# Designing a two-helix binder against an SCP2 domain-containing protein

The target is an SCP2 domain-containing protein from Myxococcota, and the sequence used here may be one domain of it. SCP2 domains are best known for binding lipids.

Target sequence: MAAIELAPGADDNGLAIMLATLMAENVASHPARHRILDRLRGRVAIVAEDAEVSLTMEFRGGRVVLHHGIVGIPDLTIRGEAELIGDMSRMESVGPLPDPRGEVNRTMWRALREKRLRILGLPRALPLLLGMGEVLAVS

The binder is a 66-residue miniprotein that lays two helices on the target.

Starting design: EEEEEEEEEEKRERKKQIRLAMRKFENWLKRLLKKAKKNPNGSKKKIKRLKRFRDKFLEILESLLS

Predicted structure:
């Protein structure tokens, strides 16, 4: 059974397709990320406001189901420009933590200050945010 | 040796799936751009952002093929 799954209707959602493809390849190429996935449980809503598309990542402990739209009550919500959502995959880390000196990381921090990127559900959902970030990171 | 052949075939299949995903993503973006261009209240800024989004995500997906 595949660890990353697109729910019915999500296969017409290009953002969901992209994120599912990233996670599937990252988990396949980096076995340690499978262990991170095993510990993640919760719902992450991602809203790309300029593309007028949304999706829900449902982490089920070792599996992720991506739904088209907002499905269920999210534990974590990320709203912003689609380009910034893509940049999350390129953020730099020092161990499990984001590296504040990274160029992409500084752009994300600036976007947060300017409210072009909004993250709701913190601090409660911080482990979910960090774990999702590790699974999505292309490095 | 048999495990190495299986692993290489799995990598080729994953790359095929990545290319399929890229094609689906491109078609989806084309639909979004067409819709945005038909909206008389749409802004040139929105269309420009969608094109940057397209280019960024295609670049990311292409990096998985290398």
């Amino acid at each position: 059974m595949a660890a990353i799954e697109l729910a019915p209707g999500a296969d017409d959602n290009g953002l969901a397709i992209m994120l599912a493809t990233l996670m599937a390849e990252n988990v396949a190429s980096h076995p340690a990320r499978h262990r991170i996935l095993d510990r993640l449980r919760g719902r992450v809503a991602i809203v790309a406001e300029d593309a007028e598309v949304s999706l829900t990542m449902e982490f089920r402990g070792g599996r992720v189901v991506l739904h088209h739209g907002i499905v269920g009550i999210p534990d974590l919500t990320i709203r912003g420009e689609a380009e910034l959502i893509g940049d999350m995959s390129r953020m730099e880390s020092v161990g499990p933590l984001p590296d504040p000196r990274g160029e992409v990381n500084r752009t994300m921090w600036r976007a947060l200050r300017e409210k072009r990127l909004r993250i709701l559900g913190l601090p409660r959902a911080l482990p979910l945010l960090l774990g999702m970030g590790e699974v999505l990171a292309v490095s | 040796e048999e495990e190495e052949e299986e692993e290489e075939e799995e990598k080729r299949e994953r790359k095929k799936q990545i290319r399929l995903a890229m094609r689906k993503f491109e078609n989806w973006l084309k639909r979004l751009l067409k819709k945005a261009k038909k909206n008389p209240n749409g802004s040139k800024k929105k269309i420009k952002r969608l094109k940057r989004f397209r280019d960024k995500f295609l670049e990311i997906l292409e990096s998985l093929l290398s």

The site on the target is mostly helical and has two characters. One part is largely nonpolar, with Leu15, Ile17, Met18 and Leu22 beside Thr21. The other is rich in acid: Asp50 and Glu52 lie on one side, Glu81, Glu83 and Asp87 on another, with Arg90 as a basic neighbour. Everything below, structures and rankings alike, is computed by a model scoring the interface, and nothing has been measured. Each mutant is compared with the incumbent, the best design so far, which at first is the starting design.

## The middle of both helices

Problem: What happens when Phe53 and Glu59, both on the binder's second helix, change together as F53M + E59L?

Solution: The mutant ranks level with the incumbent, which stays. Met53 still lies against the target's Ala51 and Ala82, as Phe53 does. Glu59 has only a marginal contact with the target's Arg90, and Leu59 has no lasting one. A flexible nonpolar side chain probably fills much the same role as the ring at 53.

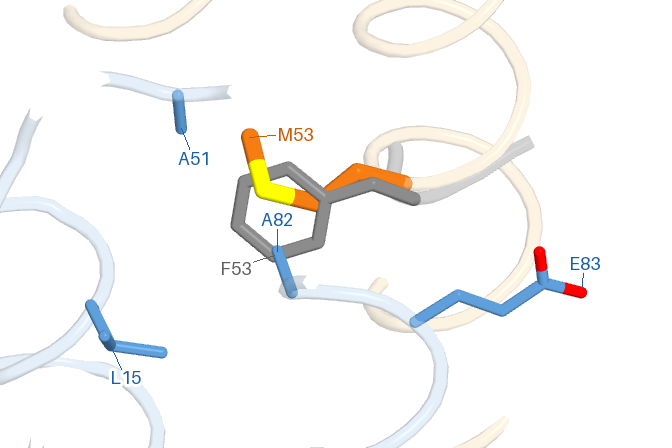
Close-up of F53M, with the old side chain in gray, the new one in orange and the target's Leu15, Ala51, Ala82 and Glu83 in blue. These views use one predicted model apiece and draw its polar contacts as dashes; only those that persist from model to model count as bonds in the text.

Problem: Does Phe25, on the binder's first helix, need its ring, or will F25L do?

Solution: No real change is predicted, and the incumbent is kept. Leu25 touches the target's Gly14, as Phe25 does, and also reaches Met18. Elsewhere, the binder's Ile18 loses Thr21 and its Phe57 loses Gly86, while Phe53 gains Glu83. Leucine is smaller but still nonpolar, which may be why the exchange is neutral.

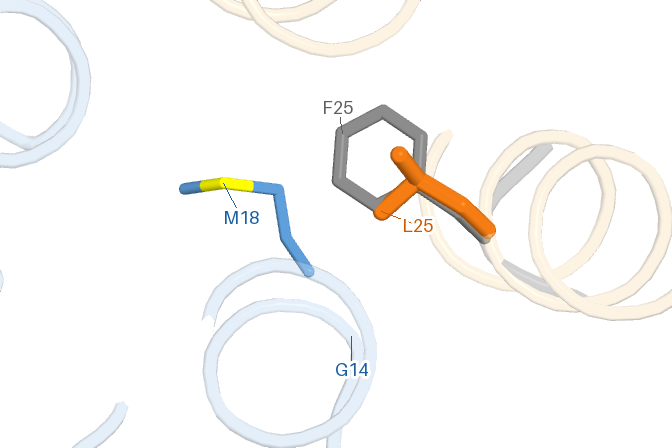
Close-up of F25L beside the target's Gly14 and Met18.

Problem: Can larger or reshaped nonpolar side chains on helix 2 improve the fit, as in F57W + L64I?

Solution: This mutant is expected to be a weaker binder, so the incumbent remains. Yet the contacts grow: Trp57 keeps the target's Leu15, Met18 and Gly86 and adds Leu19 and Leu22, while Ile64 keeps Leu22 and Glu25 and adds Val138. The binder's Lys56 does lose its salt bridge with Glu83, which may contribute. The two replacements cannot be separated here.

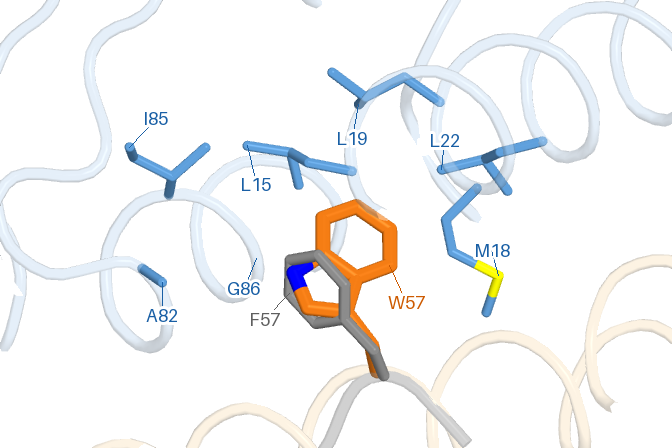
Close-up of F57W with the target's Leu15, Met18, Leu19, Leu22, Ala82, Ile85 and Gly86.

Problem: What if helix 2 receives a charge at one position and gives one up at another, through F53R + K56N?

Solution: A large predicted loss follows, and the incumbent stands. Phe53 rests against the target's Ala51 and Ala82, while Lys56 forms salt bridges with Glu83 and Asp87. The model does not place either new side chain reliably, so their contacts cannot be read. Asparagine has no charge to offer those acids, a likely part of the cost, but the pair hides each replacement's share.

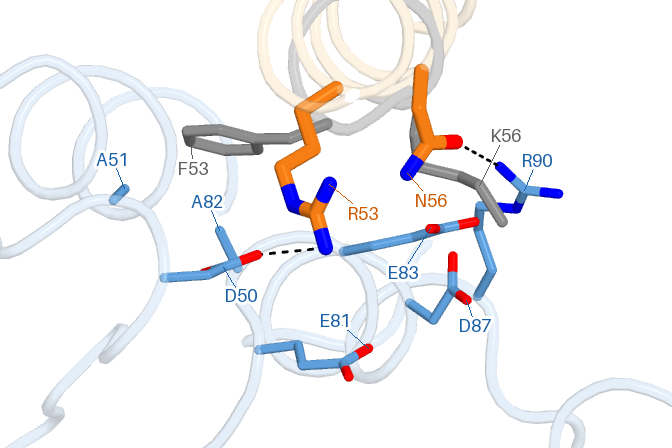
Close-up of F53R + K56N with the target's Asp50, Ala51, Glu81, Ala82, Glu83, Asp87 and Arg90.

## Positions facing away, and Phe53 again

Problem: Does reversing a charge on helix 2 matter at a position with no lasting target contact, as in K48E?

Solution: The two designs rank about equally, and the incumbent carries on. Neither Lys48 nor Glu48 makes a lasting contact with the target. With no direct partner to lose, the side chain's charge probably has little influence here.

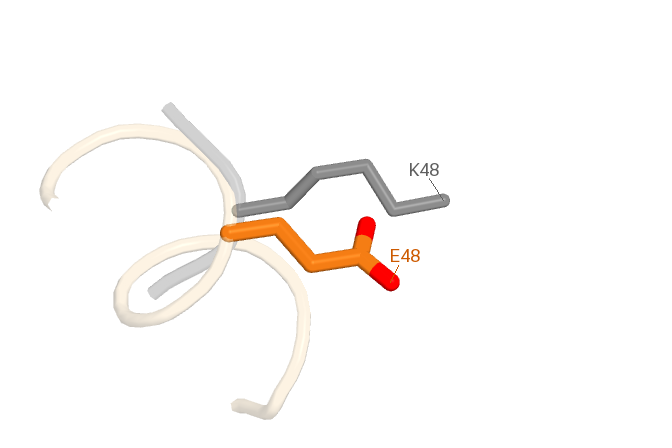
Close-up of K48E, with no target residue near enough to be drawn.

Problem: How does methionine at 53 fare when its companion is a replacement on helix 1, E26N + F53M?

Solution: It is predicted to bind about as well as the incumbent, which is not replaced. Position 26 has no lasting target contact before or after. Met53 again covers the target's Ala51 and Ala82. The binder's Arg52 loses its packing against Glu83, and Lys56 loses its salt bridge with that same acid, yet the ranking hardly moves; the contacts do not explain why.

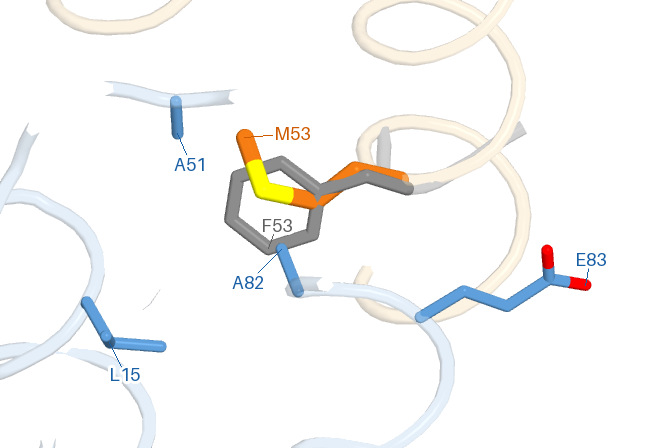
Close-up of F53M, from the mutant that also carries E26N, with the target's Leu15, Ala51, Ala82 and Glu83.

## The nonpolar face along Met18 and Leu22

Problem: Near the end of helix 2, Leu61 faces the target's first helical stretch. What does an aromatic ring do there, in L61F?

Solution: The mutant ranks higher and becomes the new incumbent. Phe61 meets the same target residues as Leu61, Met18 and Thr21, so the gain may come from the ring's larger nonpolar surface. Neighbours shift too: the binder's Trp28 gains Leu15 and Ala51, and Leu32 gains Ala51. In exchange, Ile18 loses Thr21, Phe57 loses Leu15 and Ile60 loses Leu22.

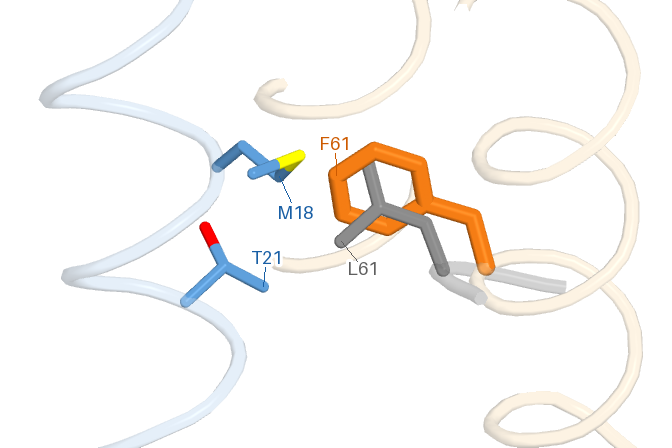
Close-up of L61F beside the target's Met18 and Thr21.

Problem: With Phe61 in place, what follows from making both helices more polar, through W28T + F61D?

Solution: This mutant is predicted to bind far more weakly, so the incumbent holds. Trp28 lies against the target's Gly14, Leu15, Ala51 and Val53, and Phe61 against Met18 and Thr21. Neither new side chain has a dependable modelled position. Exchanging two large aromatics for small or charged groups plausibly strips away nonpolar contact, though the blame cannot be divided.

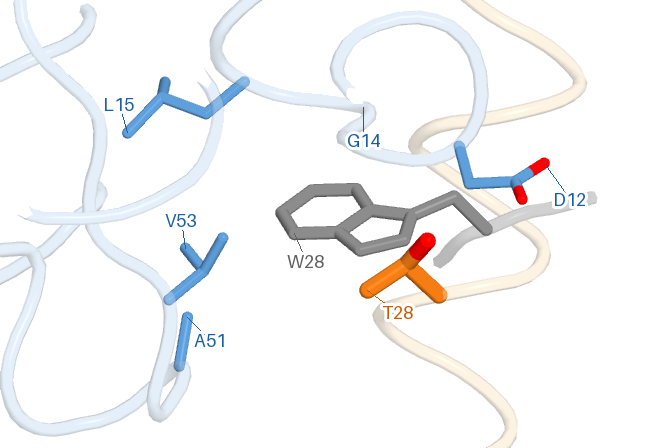
Close-up of W28T with the target's Asp12, Gly14, Leu15, Ala51 and Val53.

Problem: What comes of pairing a proline near the start of helix 1 with a longer, more flexible side chain near the end of helix 2, E6P + L64M?

Solution: A predicted gain, and this mutant takes over as the incumbent. Met64 touches the target's Leu22 as well as Glu25, where Leu64 in the previous incumbent reaches only Glu25. Position 6 has no lasting target contact either way. Methionine's reach may help, but proline's contribution remains unknown because the two arrive together.

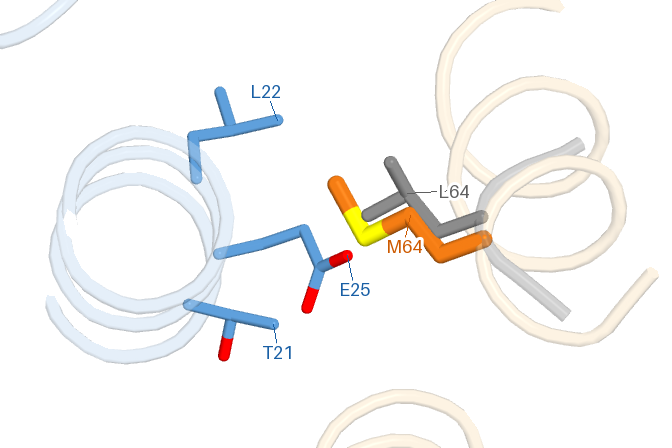
Close-up of L64M with the target's Thr21, Leu22 and Glu25.

## Lys56 and the acids at Glu83 and Asp87

Problem: Can Lys56 give way to a nonpolar side chain of similar length while the loop also changes, as in S43T + K56M?

Solution: The mutant ranks far lower, and the incumbent stays. Lys56 has salt bridges with the target's Glu83 and Asp87, despite sitting near the positive Arg90. Met56 still touches Glu83, Asp87 and Arg90, and adds Gly86, but it carries no charge. Position 43 has no lasting target contact before or after. The lost charge pairing is the likelier cause.

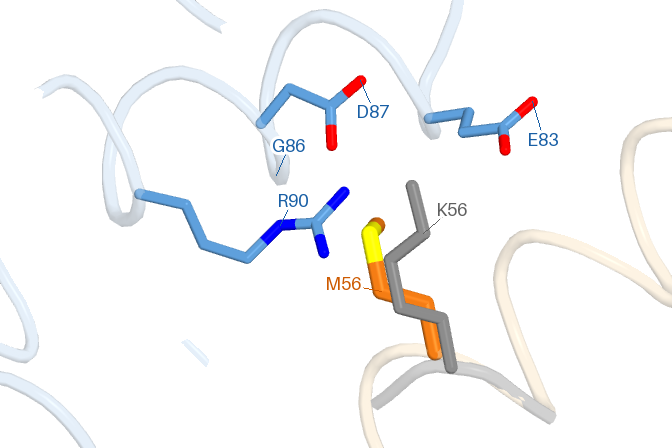
Close-up of K56M, from the mutant that also carries S43T, with the target's Glu83, Gly86, Asp87 and Arg90.

Problem: Is the lysine replacement enough by itself to produce that result, as K56M alone?

Solution: Yes, a large predicted loss appears again, and the incumbent is unchanged. Met56 lies against the target's Glu83, Gly86 and Arg90, but both salt bridges are gone. The binder's Trp28 also lets go of Ala51. Surface contact seemingly does not make up for the missing positive charge.

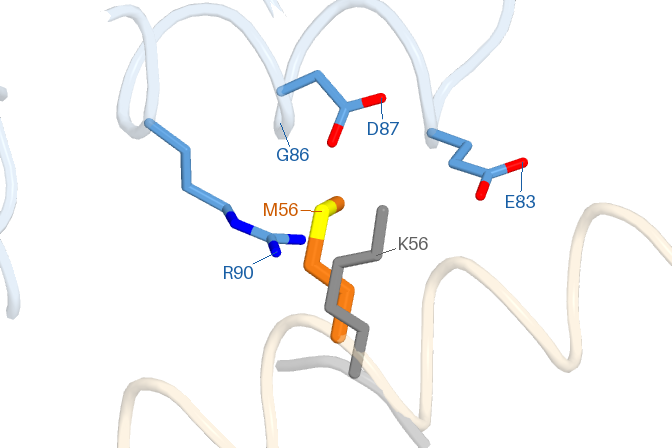
Close-up of K56M alone with the target's Glu83, Gly86, Asp87 and Arg90.

## Helix 1 against Met18 and Thr21, helix 2 against Asp50 and Glu83

Problem: What does one added hydroxyl do at position 25, in F25Y?

Solution: It is expected to be a much weaker binder, leaving the incumbent in place. Tyr25 keeps the target's Met18 and adds Gly14, so its own contacts do not reveal the fault. The binder's Trp28 and Leu32 both lose Ala51, and Lys46 loses its packing against Asp50. Since leucine is neutral here in the starting design, the hydroxyl's polarity is a reasonable suspect.

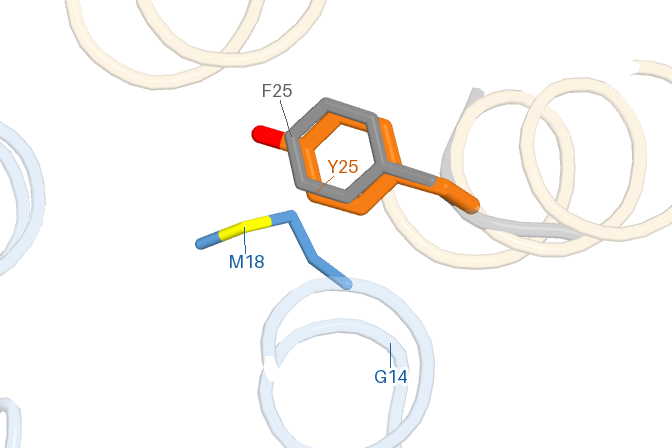
Close-up of F25Y beside the target's Gly14 and Met18.

Problem: Arg49 on helix 2 faces acidic residues. Can an aromatic ring stand in for it, in R49F?

Solution: The prediction falls steeply, and the incumbent survives. Arg49 makes salt bridges with the target's Asp50 and Glu81; Phe49 merely rests against Asp50. A neutral ring cannot pair with either acid, which probably outweighs the contacts gained elsewhere by Phe57 with Leu15 and Met64 with Thr21.

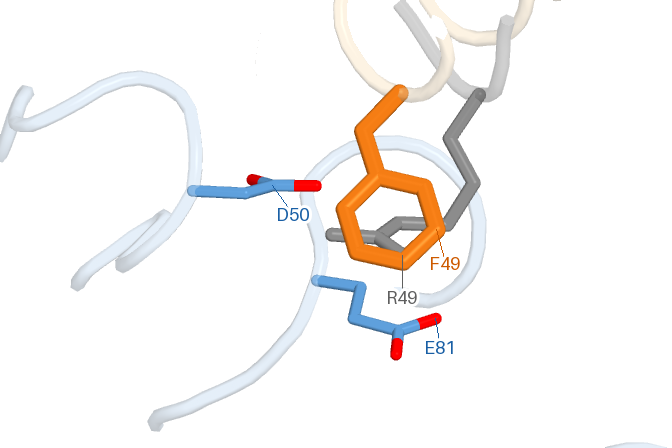
Close-up of R49F with the target's Asp50 and Glu81.

Problem: Can a small nonpolar residue on helix 1 become polar while the loop gains a charge, A21N + N41K?

Solution: Nothing much changes in the ranking, and the incumbent is retained. Asn21 forms a hydrogen bond to the target's Thr21 and lies against Ile17, whereas Ala21 only packs against Thr21. Position 41 has no lasting target contact in either design. The new hydrogen bond may simply offset the cost of burying a polar group.

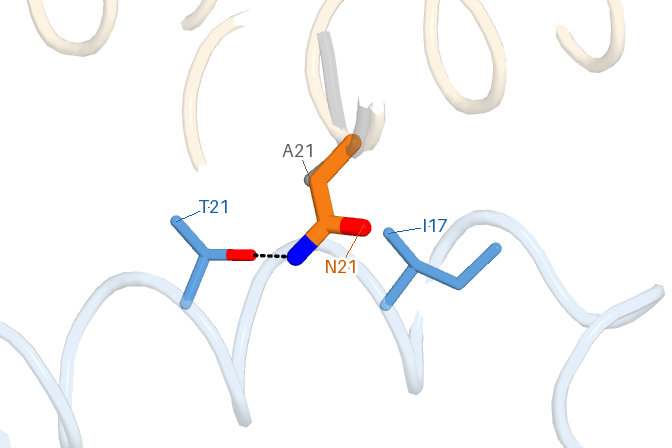
Close-up of A21N, from the mutant that also carries N41K, with the target's Ile17 and Thr21.

Problem: Does the asparagine behave differently without the loop replacement, as A21N alone?

Solution: No, it again ranks alongside the incumbent, which continues. The hydrogen bond to the target's Thr21 and the contact with Ile17 both reappear. An extra polar contact evidently need not bring a predicted gain.

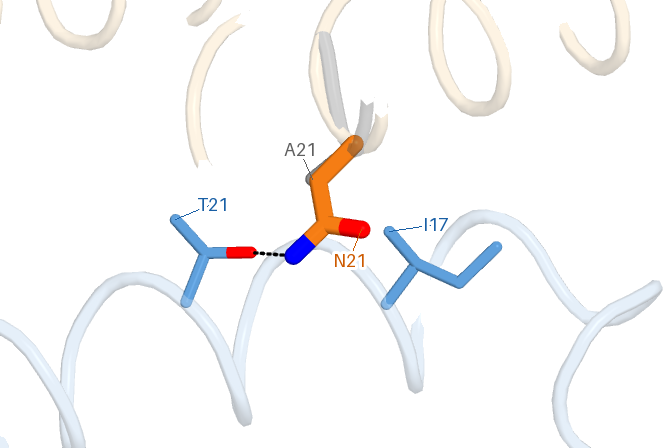
Close-up of A21N alone with the target's Ile17 and Thr21.

Problem: If Arg49 becomes a polar but uncharged side chain, is that sufficient, in R49Q?

Solution: The mutant ranks lower, though less dramatically than the phenylalanine version, and the incumbent stays. Gln49 has only slight contact with the target's Asp50 and Glu81, and both salt bridges vanish. Polarity without positive charge appears to be a poor substitute beside two acids.

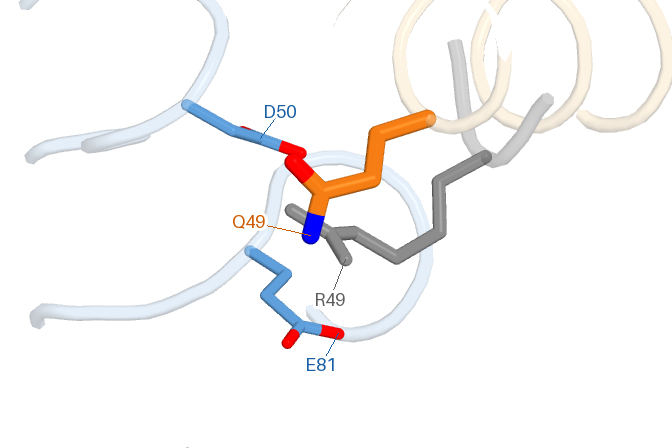
Close-up of R49Q with the target's Asp50 and Glu81.

Problem: Is any positive charge good enough at position 52 on helix 2, as tested by R52K?

Solution: A large predicted loss says otherwise, and the incumbent is kept. Arg52 both packs against the target's Glu83 and forms a salt bridge with it; Lys52 keeps only a faint contact. Lysine has the same charge but a smaller charged group, which may engage this acid less well. The binder's Trp28 also loses Leu15 and Ala51.

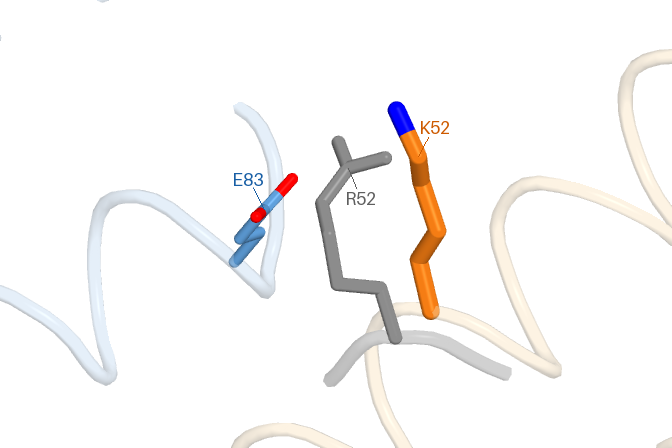
Close-up of R52K beside the target's Glu83.

The best design overall is therefore the E6P + L64M mutant, which also carries L61F. It is predicted to bind more tightly than the starting design, with a confidently modelled interface.

Final design: EEEEEPEEEEKRERKKQIRLAMRKFENWLKRLLKKAKKNPNGSKKKIKRLKRFRDKFLEIFESMLS

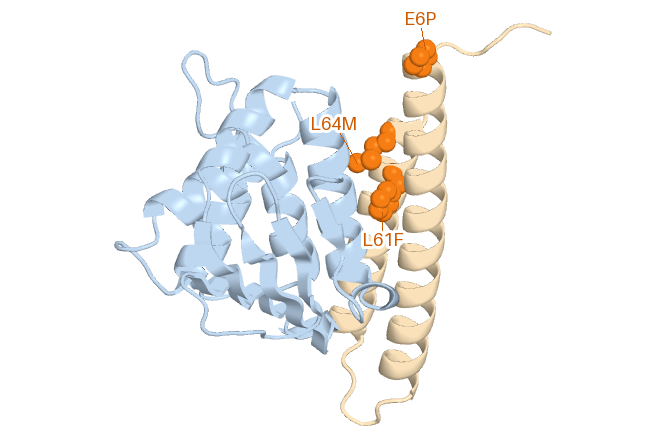
The whole final complex, with the target in pale blue, the binder in pale orange and the side chains that differ from the start as orange spheres.

## What this target wants from a binder

The predictions favor positive charge on helix 2 facing the target's acids. Lys56 answers Glu83 and Asp87, and methionine there is costly even alone. Arg49 answers Asp50 and Glu81, where both glutamine and phenylalanine rank lower. At 52, arginine is preferred to lysine opposite Glu83, so charge alone is not always enough.

The nonpolar face calls for a different chemistry. Phenylalanine at 61 is favored over leucine against Met18 and Thr21. Position 25 accepts phenylalanine or leucine but not tyrosine. Position 53 tolerates methionine in two paired mutants. Methionine at 64 belongs to a favorable pair, so its own value is unsettled, as is that of Trp28, which is lost only together with Phe61.

Alanine and asparagine rank alike at 21, and K48E, out of contact, changes little. The main things to avoid are neutralizing Lys56 or Arg49, weakening Arg52's hold on Glu83, and adding a hydroxyl at 25. More contacts are no guarantee either: F57W + L64I gains several and still ranks lower.